# Side-chain swaps in a minibinder against a *Mycobacteroides abscessus* DUF4352 domain-containing protein

Target sequence: MIGAAGSDKSDKRTATTGPVVTAEPAAQSVGTEVRDGKFAFVVTQVERPGKTVGAANNQFMQSDAQGEWIVIHMTVTNIGKVSQSFSPSAQVLKVGDKSYESSSLAAMYLDSSHTDINPGNSIQVRVPFDVPEGAQPNKIILHDSSLSGGAAVTL

Starting binder sequence: DYFDPDYYRRELRELRERFEYAYRRAPRKDEELYEFFFRFLRQVRRTLYRSERAARELYRALREAVELYERYVDELNQ

The 78-residue binder faced the DUF4352 protein mainly through helices 2 and 3. The site included a hydrophobic stretch, formed by target loop residues Phe60 and Met61 and helical residues Leu105, Met108 and Tyr109. It also had a polar side, which included target Glu101, Ser104, Asp111, Ser113, His114 and Asp116.

All structures and binding outcomes here were computed, and none was measured. Each round began from the best design so far, called the parent sequence.

## 1. Y49R

The first swap replaced binder Tyr49, a helix 2 residue with no consistent target contact. With Y49R, predicted binding held, and the parent sequence was kept.

The arginine found no steady partner either, which probably explained the tolerance. Elsewhere, the salt bridge from binder Arg53 to target Glu101 disappeared at no evident cost.

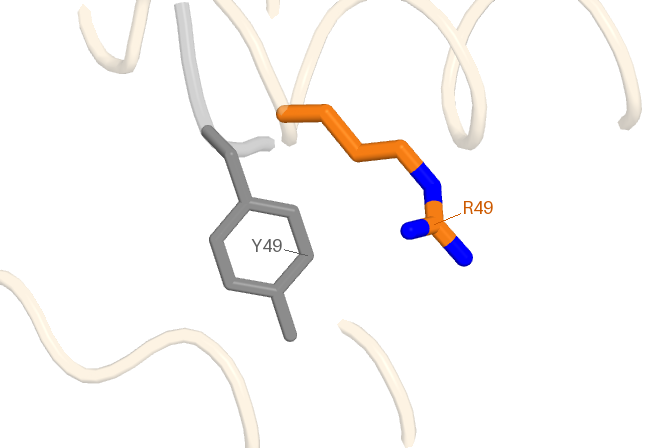
Y49R, with the old side chain in gray and the new in orange; target residues, blue in close-ups, were too distant to draw. Throughout, dashed lines are the polar contacts of just the one model drawn; the description keeps to bonds found in a majority of the models.

## 2. A61K

Binder Ala61, on helix 3, rested against target Leu105. Per the model, binding after A61K moved neither up nor down, and the swap was set aside.

The lysine still met target Leu105, plausibly through the hydrocarbon part of its side chain, and binder Leu58 joined it there. Binder Arg50 and Arg53 lost their salt bridges.

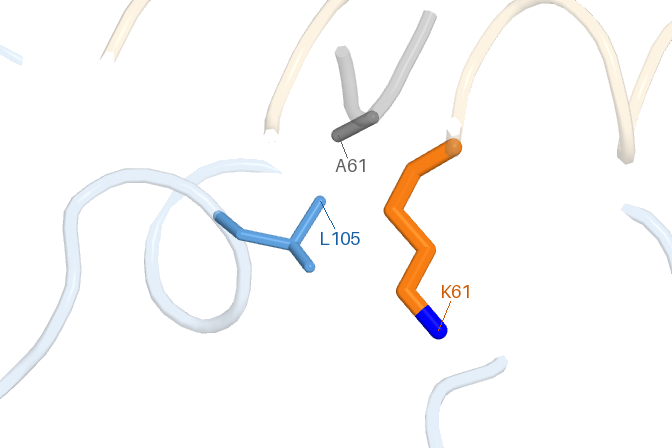
A61K beside target Leu105.

## 3. Q43L

Binder Gln43, on helix 2, lay against target Met108 and Ser113 and hydrogen-bonded to the backbone of target His114. Binding was computed for Q43L, which neither helped nor hurt, so glutamine stayed.

Leucine kept both packing contacts but could not form the hydrogen bond, which therefore seemed dispensable. Binder Phe40 also left target Met108, and binder Arg50 lost its salt bridge.

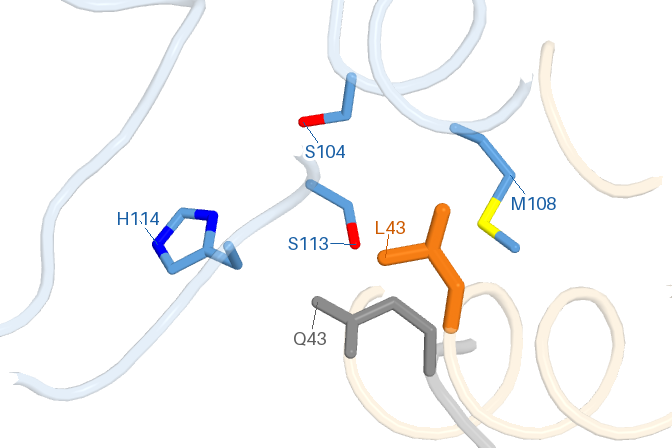
Q43L with target Ser104, Met108, Ser113 and His114.

## 4. E32M and L58N

Binder Glu32, on helix 2, only grazed target Met61, while binder Leu58, on helix 3, sat against target Ser104. The prediction was that E32M with L58N weakened binding, and both were dropped.

The variant could not be placed reliably on the target, so its contacts were unknown. A polar asparagine may have packed poorly where leucine had been, but neither swap was tested alone.

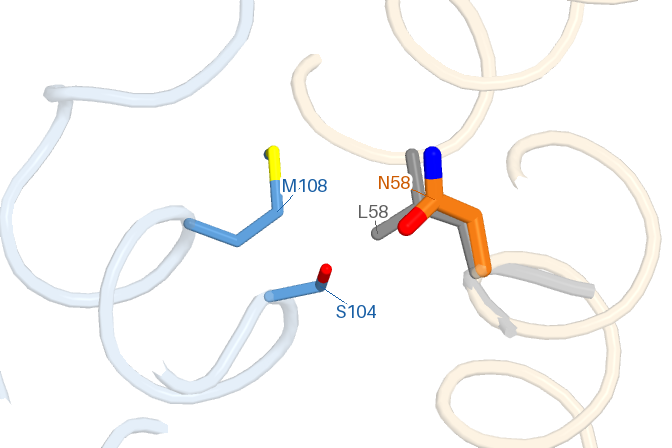
L58N laid onto the parent's pose, with target Ser104 and Met108.

## 5. R53E

This round reversed the charge of binder Arg53, on helix 3, which had paired with target Glu101. Bearing R53E, the binder was predicted to bind with about the same strength, and the parent sequence stood.

The glutamate merely brushed target Ser146, while binder Arg50 gained packing against target Asp116. As in the first two rounds, the lost salt bridge appeared to be worth little.

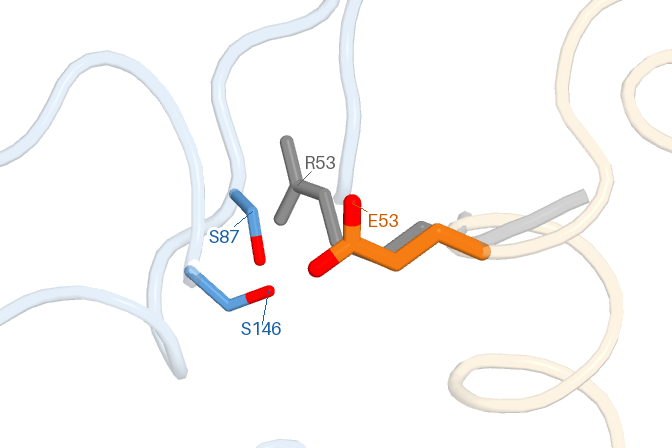
R53E near target Ser87 and Ser146, with the old binder laid onto the new pose.

## 6. R46Y

Binder Arg46, on helix 2, had no lasting contact with the target. Carrying R46Y, the design was expected to be a stronger binder, and it became the parent sequence.

The tyrosine lay along target His114, Thr115 and Asp116, where a loop ran into a strand, and hydrogen-bonded to both the backbone and the side chain of that aspartate. The gain likely came from pairing a flat packing surface with a hydroxyl able to donate and accept hydrogen bonds.

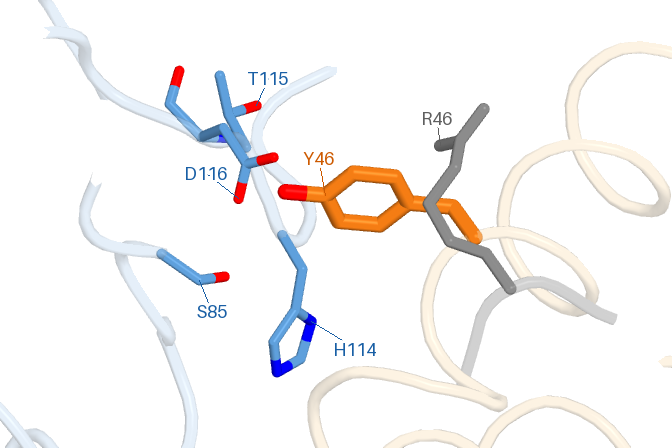
R46Y with target Ser85, His114, Thr115 and Asp116.

## 7. L33F and F36L

On binder helix 2, Leu33 touched target Phe60, and Phe36 spanned target Met61, Met108 and Tyr109. With L33F and F36L together, modelled binding worsened, and the pair was discarded.

The new Phe33 met target Met61 instead, and the new Leu36 reached only target Tyr109. Binder Phe40, Gln43 and Tyr46 also lost some packing, although binder Arg39 gained a salt bridge to target Asp111. Moving the aromatic ring seemed to leave the hydrophobic stretch less well covered.

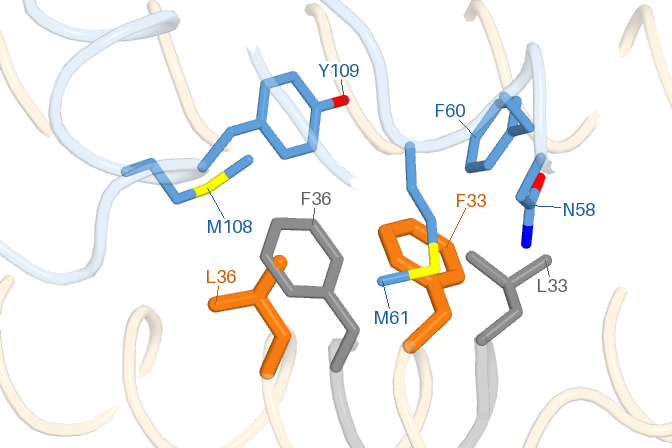
L33F and F36L with target Phe60, Met61, Met108 and Tyr109.

## 8. L33K and Y69V

Binder Leu33 and Tyr69, the latter on helix 3, both leaned on target Phe60. Per the model, binding after L33K and Y69V moved downward, so the parent sequence was retained.

Valine still reached target Phe60, but lysine only skimmed target Asn58, Phe60 and Met61, and binder Arg50 lost its salt bridge. A poorer hydrophobic enclosure for the target's ring was a likely cause, with each swap's share unresolved.

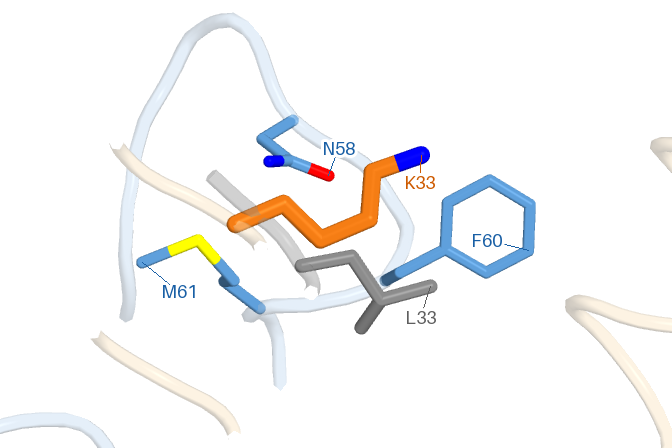
L33K with target Asn58, Phe60 and Met61.

## 9. A54L

Binder Ala54, on helix 3, touched target His114. Binding was evaluated for A54L, which made no clear predicted difference and was not kept.

Leucine met the same histidine, while binder Leu33 gained contact with target Met61 and binder Arg39 paired with target Asp111. Extra hydrophobic bulk apparently offered little on this polar part of the site.

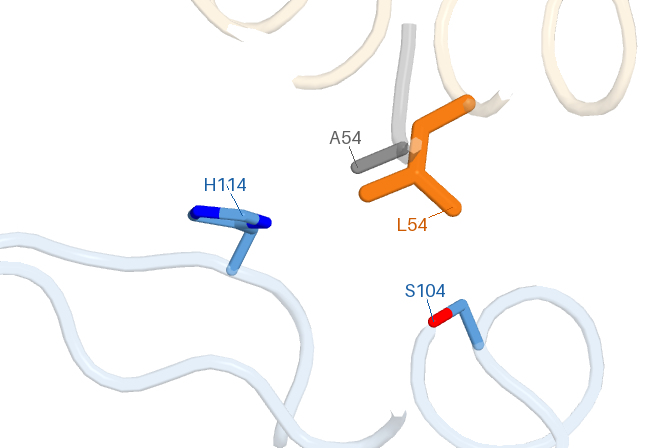
A54L with target Ser104 and His114.

## 10. S51L

Binder Ser51, in the loop between helices 2 and 3, made only glancing contact with target His114. The prediction was that S51L weakened binding severely, and serine was kept.

No dependable bound arrangement emerged, so contacts could not explain the result. One possibility was that leucine disturbed the turn between the two binding helices.

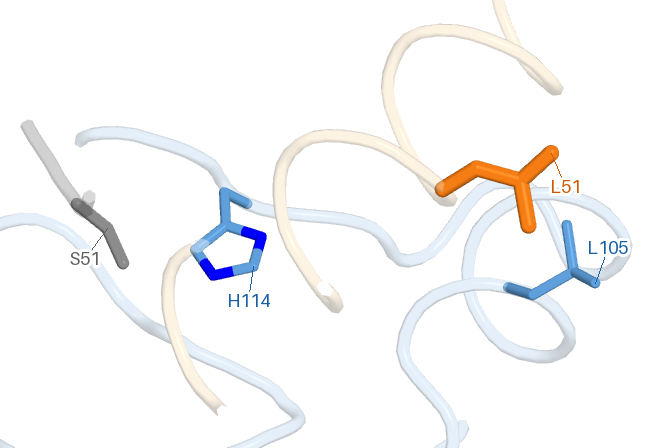
S51L laid onto the parent's pose, with target Leu105 and His114.

## 11. F36Y and Y69I

Binder Phe36 covered target Met61, Met108 and Tyr109, and binder Tyr69 met target Phe60. Bearing F36Y and Y69I, the binder was predicted to bind far less strongly, and neither swap went forward.

The new Tyr36 hydrogen-bonded to the backbone of target Met108 and kept both methionine contacts, but lost target Tyr109. Isoleucine stayed on target Phe60, whereas binder Leu68 left it and binder Gln43 left target Ser113. The added hydroxyl, the branched isoleucine or both may have unsettled the packing.

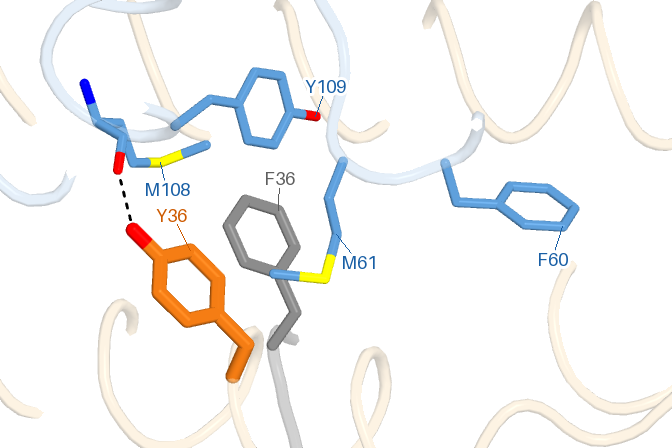
F36Y with target Phe60, Met61, Met108 and Tyr109.

## 12. E17R and A54D

Binder Glu17, on helix 1, had no regular target partner, and binder Ala54 rested on target His114. Carrying E17R and A54D, the design was a stronger binder in the model, and both swaps entered the parent sequence.

The arginine remained unengaged, while the aspartate hydrogen-bonded to target Ser89, Ser104 and His114. A short carboxylate suited this cluster of donors and was the likelier explanation, although an indirect contribution from E17R could not be excluded.

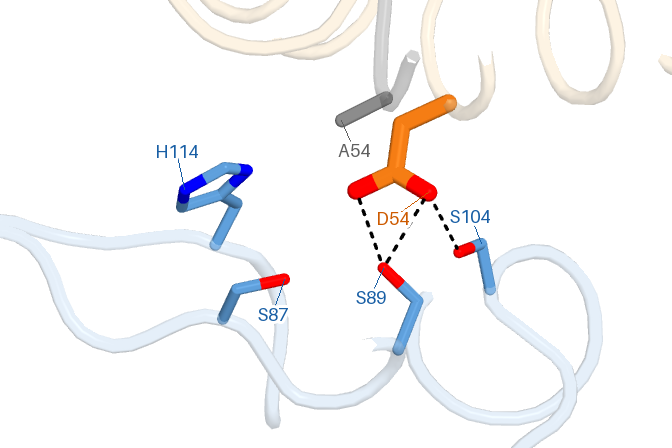
A54D with target Ser87, Ser89, Ser104 and His114.

## 13. A61G

This swap removed the methyl group with which binder Ala61 touched target Leu105. With A61G, predicted binding improved greatly, and the variant became the parent sequence.

Glycine scarcely met that leucine. Binder Asp54 gained a hydrogen bond to target Ser87, while binder Tyr46 lost one to target Ser85. Having no side chain may have let helix 3 settle more favorably, but lysine had been tolerated here, so simple crowding did not fully explain the gain.

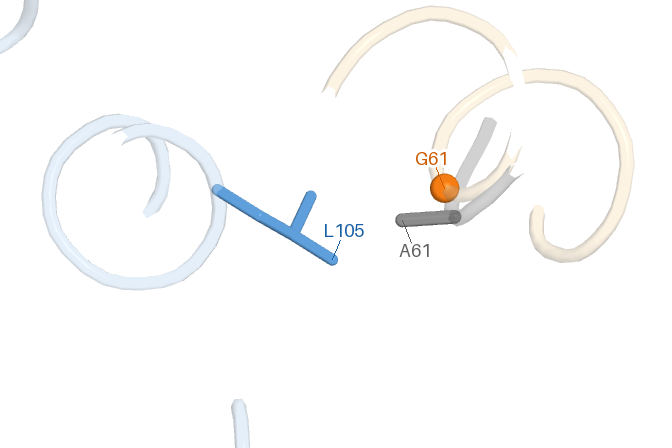
A61G beside target Leu105.

## 14. S51Y

The binder's loop residue Ser51 still only brushed target His114. Per the model, binding after S51Y stayed about level, and the swap was left out.

The tyrosine lay against target Ser85 and His114 and hydrogen-bonded to the serine. Losses may have offset this: among other shifts, binder Tyr46 left target Thr115 and the Asp116 backbone, and binder Asp54 left target Ser87. Tolerance of so large a residue suggested that size alone had not been leucine's problem.

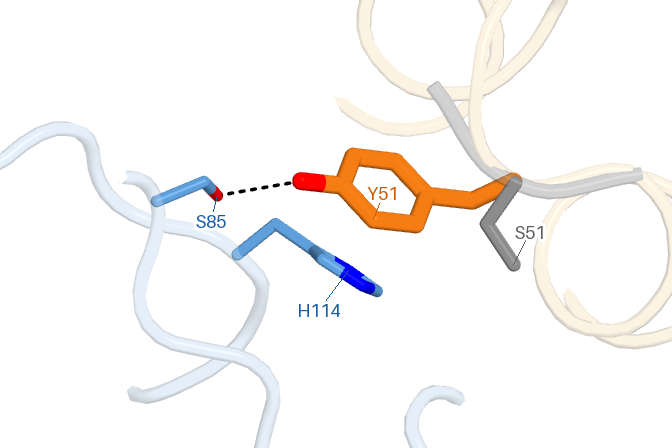
S51Y with target Ser85 and His114.

## 15. E57R

Binder Glu57, on helix 3, lay against target Ser103 and Leu105 and hydrogen-bonded to target Ser103 and the Ser104 backbone. Binding was computed for E57R, which brought neither benefit nor harm, so glutamate stayed.

Arginine exchanged those contacts for a salt bridge to target Glu101. Binder Asp54 lost target Ser87 and binder Leu58 lost target Ser104, while binder Tyr46 regained target Ser85. The exchanges seemed roughly to cancel.

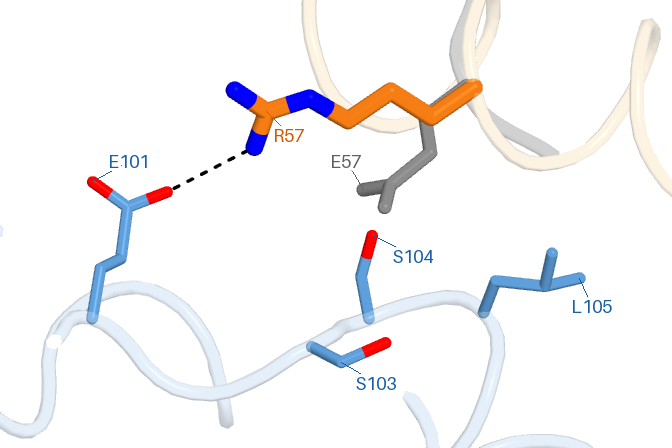
E57R with target Glu101, Ser103, Ser104 and Leu105.

## 16. Y72W

Binder Tyr72, on helix 3, was among the residues around target Phe60. The prediction was that Y72W left binding essentially unchanged, and the parent sequence stood.

Tryptophan kept the same partner, and binder Tyr46 gained a hydrogen bond to target Ser85. Either aromatic side chain appeared to supply enough surface.

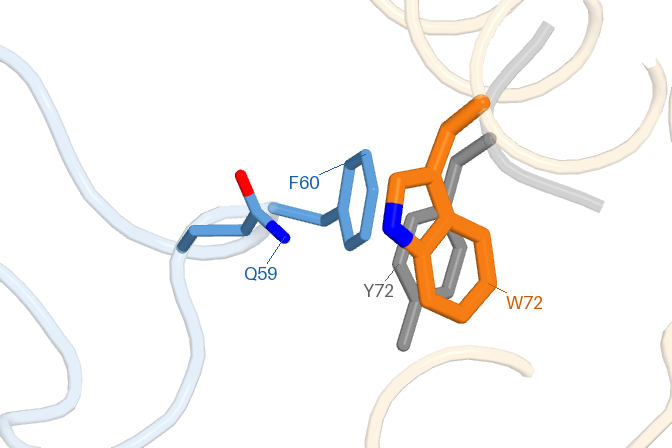
Y72W with target Gln59 and Phe60.

## 17. R50Y

Binder Arg50, at the end of helix 2, formed a salt bridge with target Asp116. Bearing R50Y, the binder had similar modelled affinity, and the swap was not adopted.

Tyrosine hydrogen-bonded to the same aspartate and rested on target Ser85. Binder Tyr46 also bonded to that serine, while binder Asp54 lost target Ser87. A neutral donor apparently served about as well as a charged one.

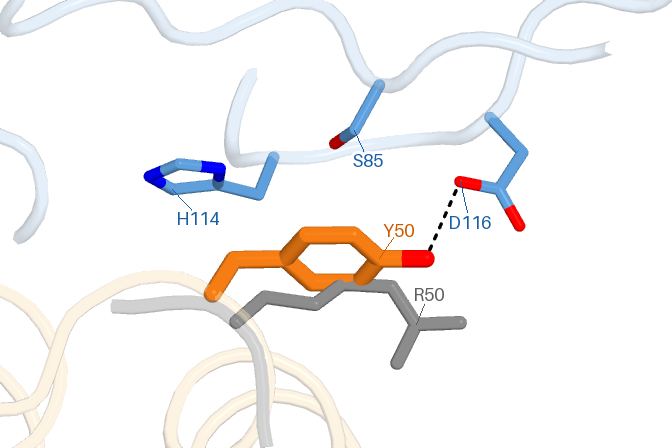
R50Y with target Ser85, His114 and Asp116.

## 18. Y46R

This round restored arginine in place of binder Tyr46, which lay along target His114, Thr115 and Asp116 and hydrogen-bonded to the last. Carrying Y46R, the design was expected to bind much like the parent sequence, which kept its tyrosine.

Arginine made only a hydrogen bond to the backbone of target His114. The contacts did not explain the contrast with round 6, though the swaps adopted since may have reduced the interface's reliance on tyrosine.

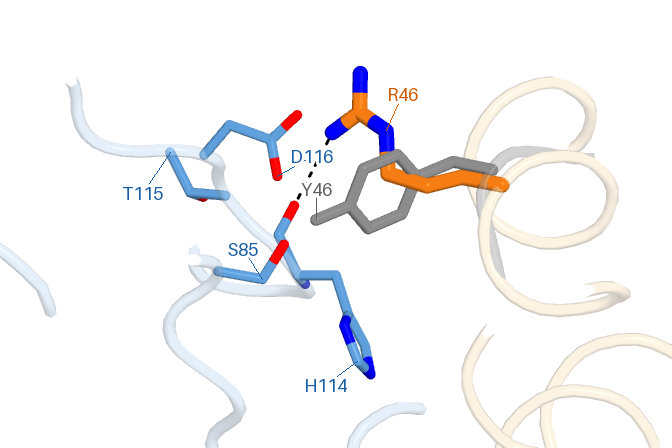
Y46R with target Ser85, His114, Thr115 and Asp116.

## 19. F40K

Binder Phe40, on helix 2, nestled against target Leu105, Met108 and Tyr109. With F40K, predicted binding worsened sharply, and phenylalanine was retained.

Lysine still touched target Met108, hydrogen-bonded to its backbone and paired with target Asp111, but no longer reached target Leu105 or Tyr109. Among other rearrangements, binder Val44 gained contact with target Met108 as binder Phe36 lost it. The new polar bonds probably could not repay the loss of an aromatic ring on this hydrophobic patch.

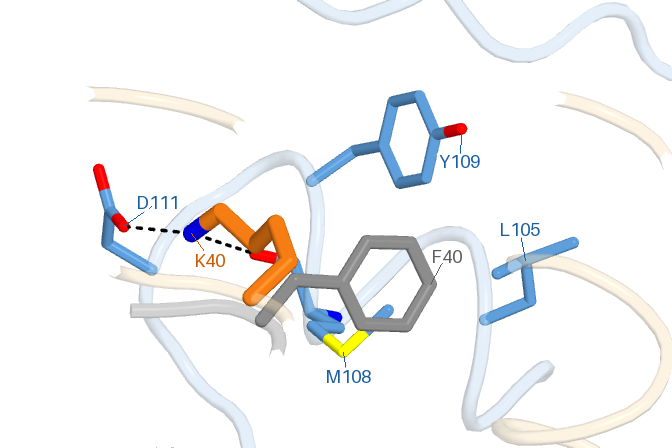
F40K with target Leu105, Met108, Tyr109 and Asp111.

## The resulting design and the target's preferences

The best design came from round 13. It carried E17R, R46Y, A54D and A61G and was predicted to bind far better than the start, with a confidently modelled interface.

Final binder sequence: DYFDPDYYRRELRELRRRFEYAYRRAPRKDEELYEFFFRFLRQVRYTLYRSERDARELYRGLREAVELYERYVDELNQ

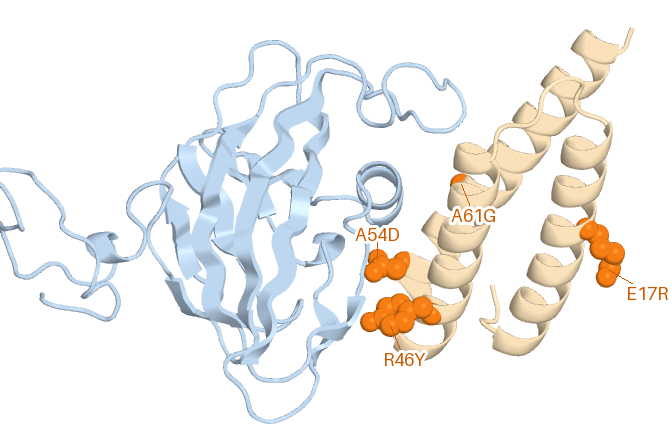
The final complex, with the target in pale blue, the binder in pale orange and side chains differing from the start as orange spheres.

On the hydrophobic stretch, the predictions favored binder Phe40 against target Leu105, Met108 and Tyr109. Paired swaps also supported keeping binder Phe36 over target Met61, Met108 and Tyr109, binder Leu58 on target Ser104 and Leu105, and binder Leu33 and Tyr69 around target Phe60. Binder position 72 accepted either tyrosine or tryptophan.

Opposite target Leu105, the predictions strongly favored glycine at binder position 61. On the polar side, they favored binder Asp54 among the target's serines and His114, tested only alongside E17R, and binder Tyr46 by target Asp116, whose advantage depended on the surrounding sequence. The salt bridges of binder Arg50 and Arg53 appeared replaceable.

The swaps to avoid, by these predictions, were lysine at binder position 40, leucine at loop position 51, and combinations that thinned the hydrophobic face or made it more polar, even when they added a hydrogen bond or salt bridge.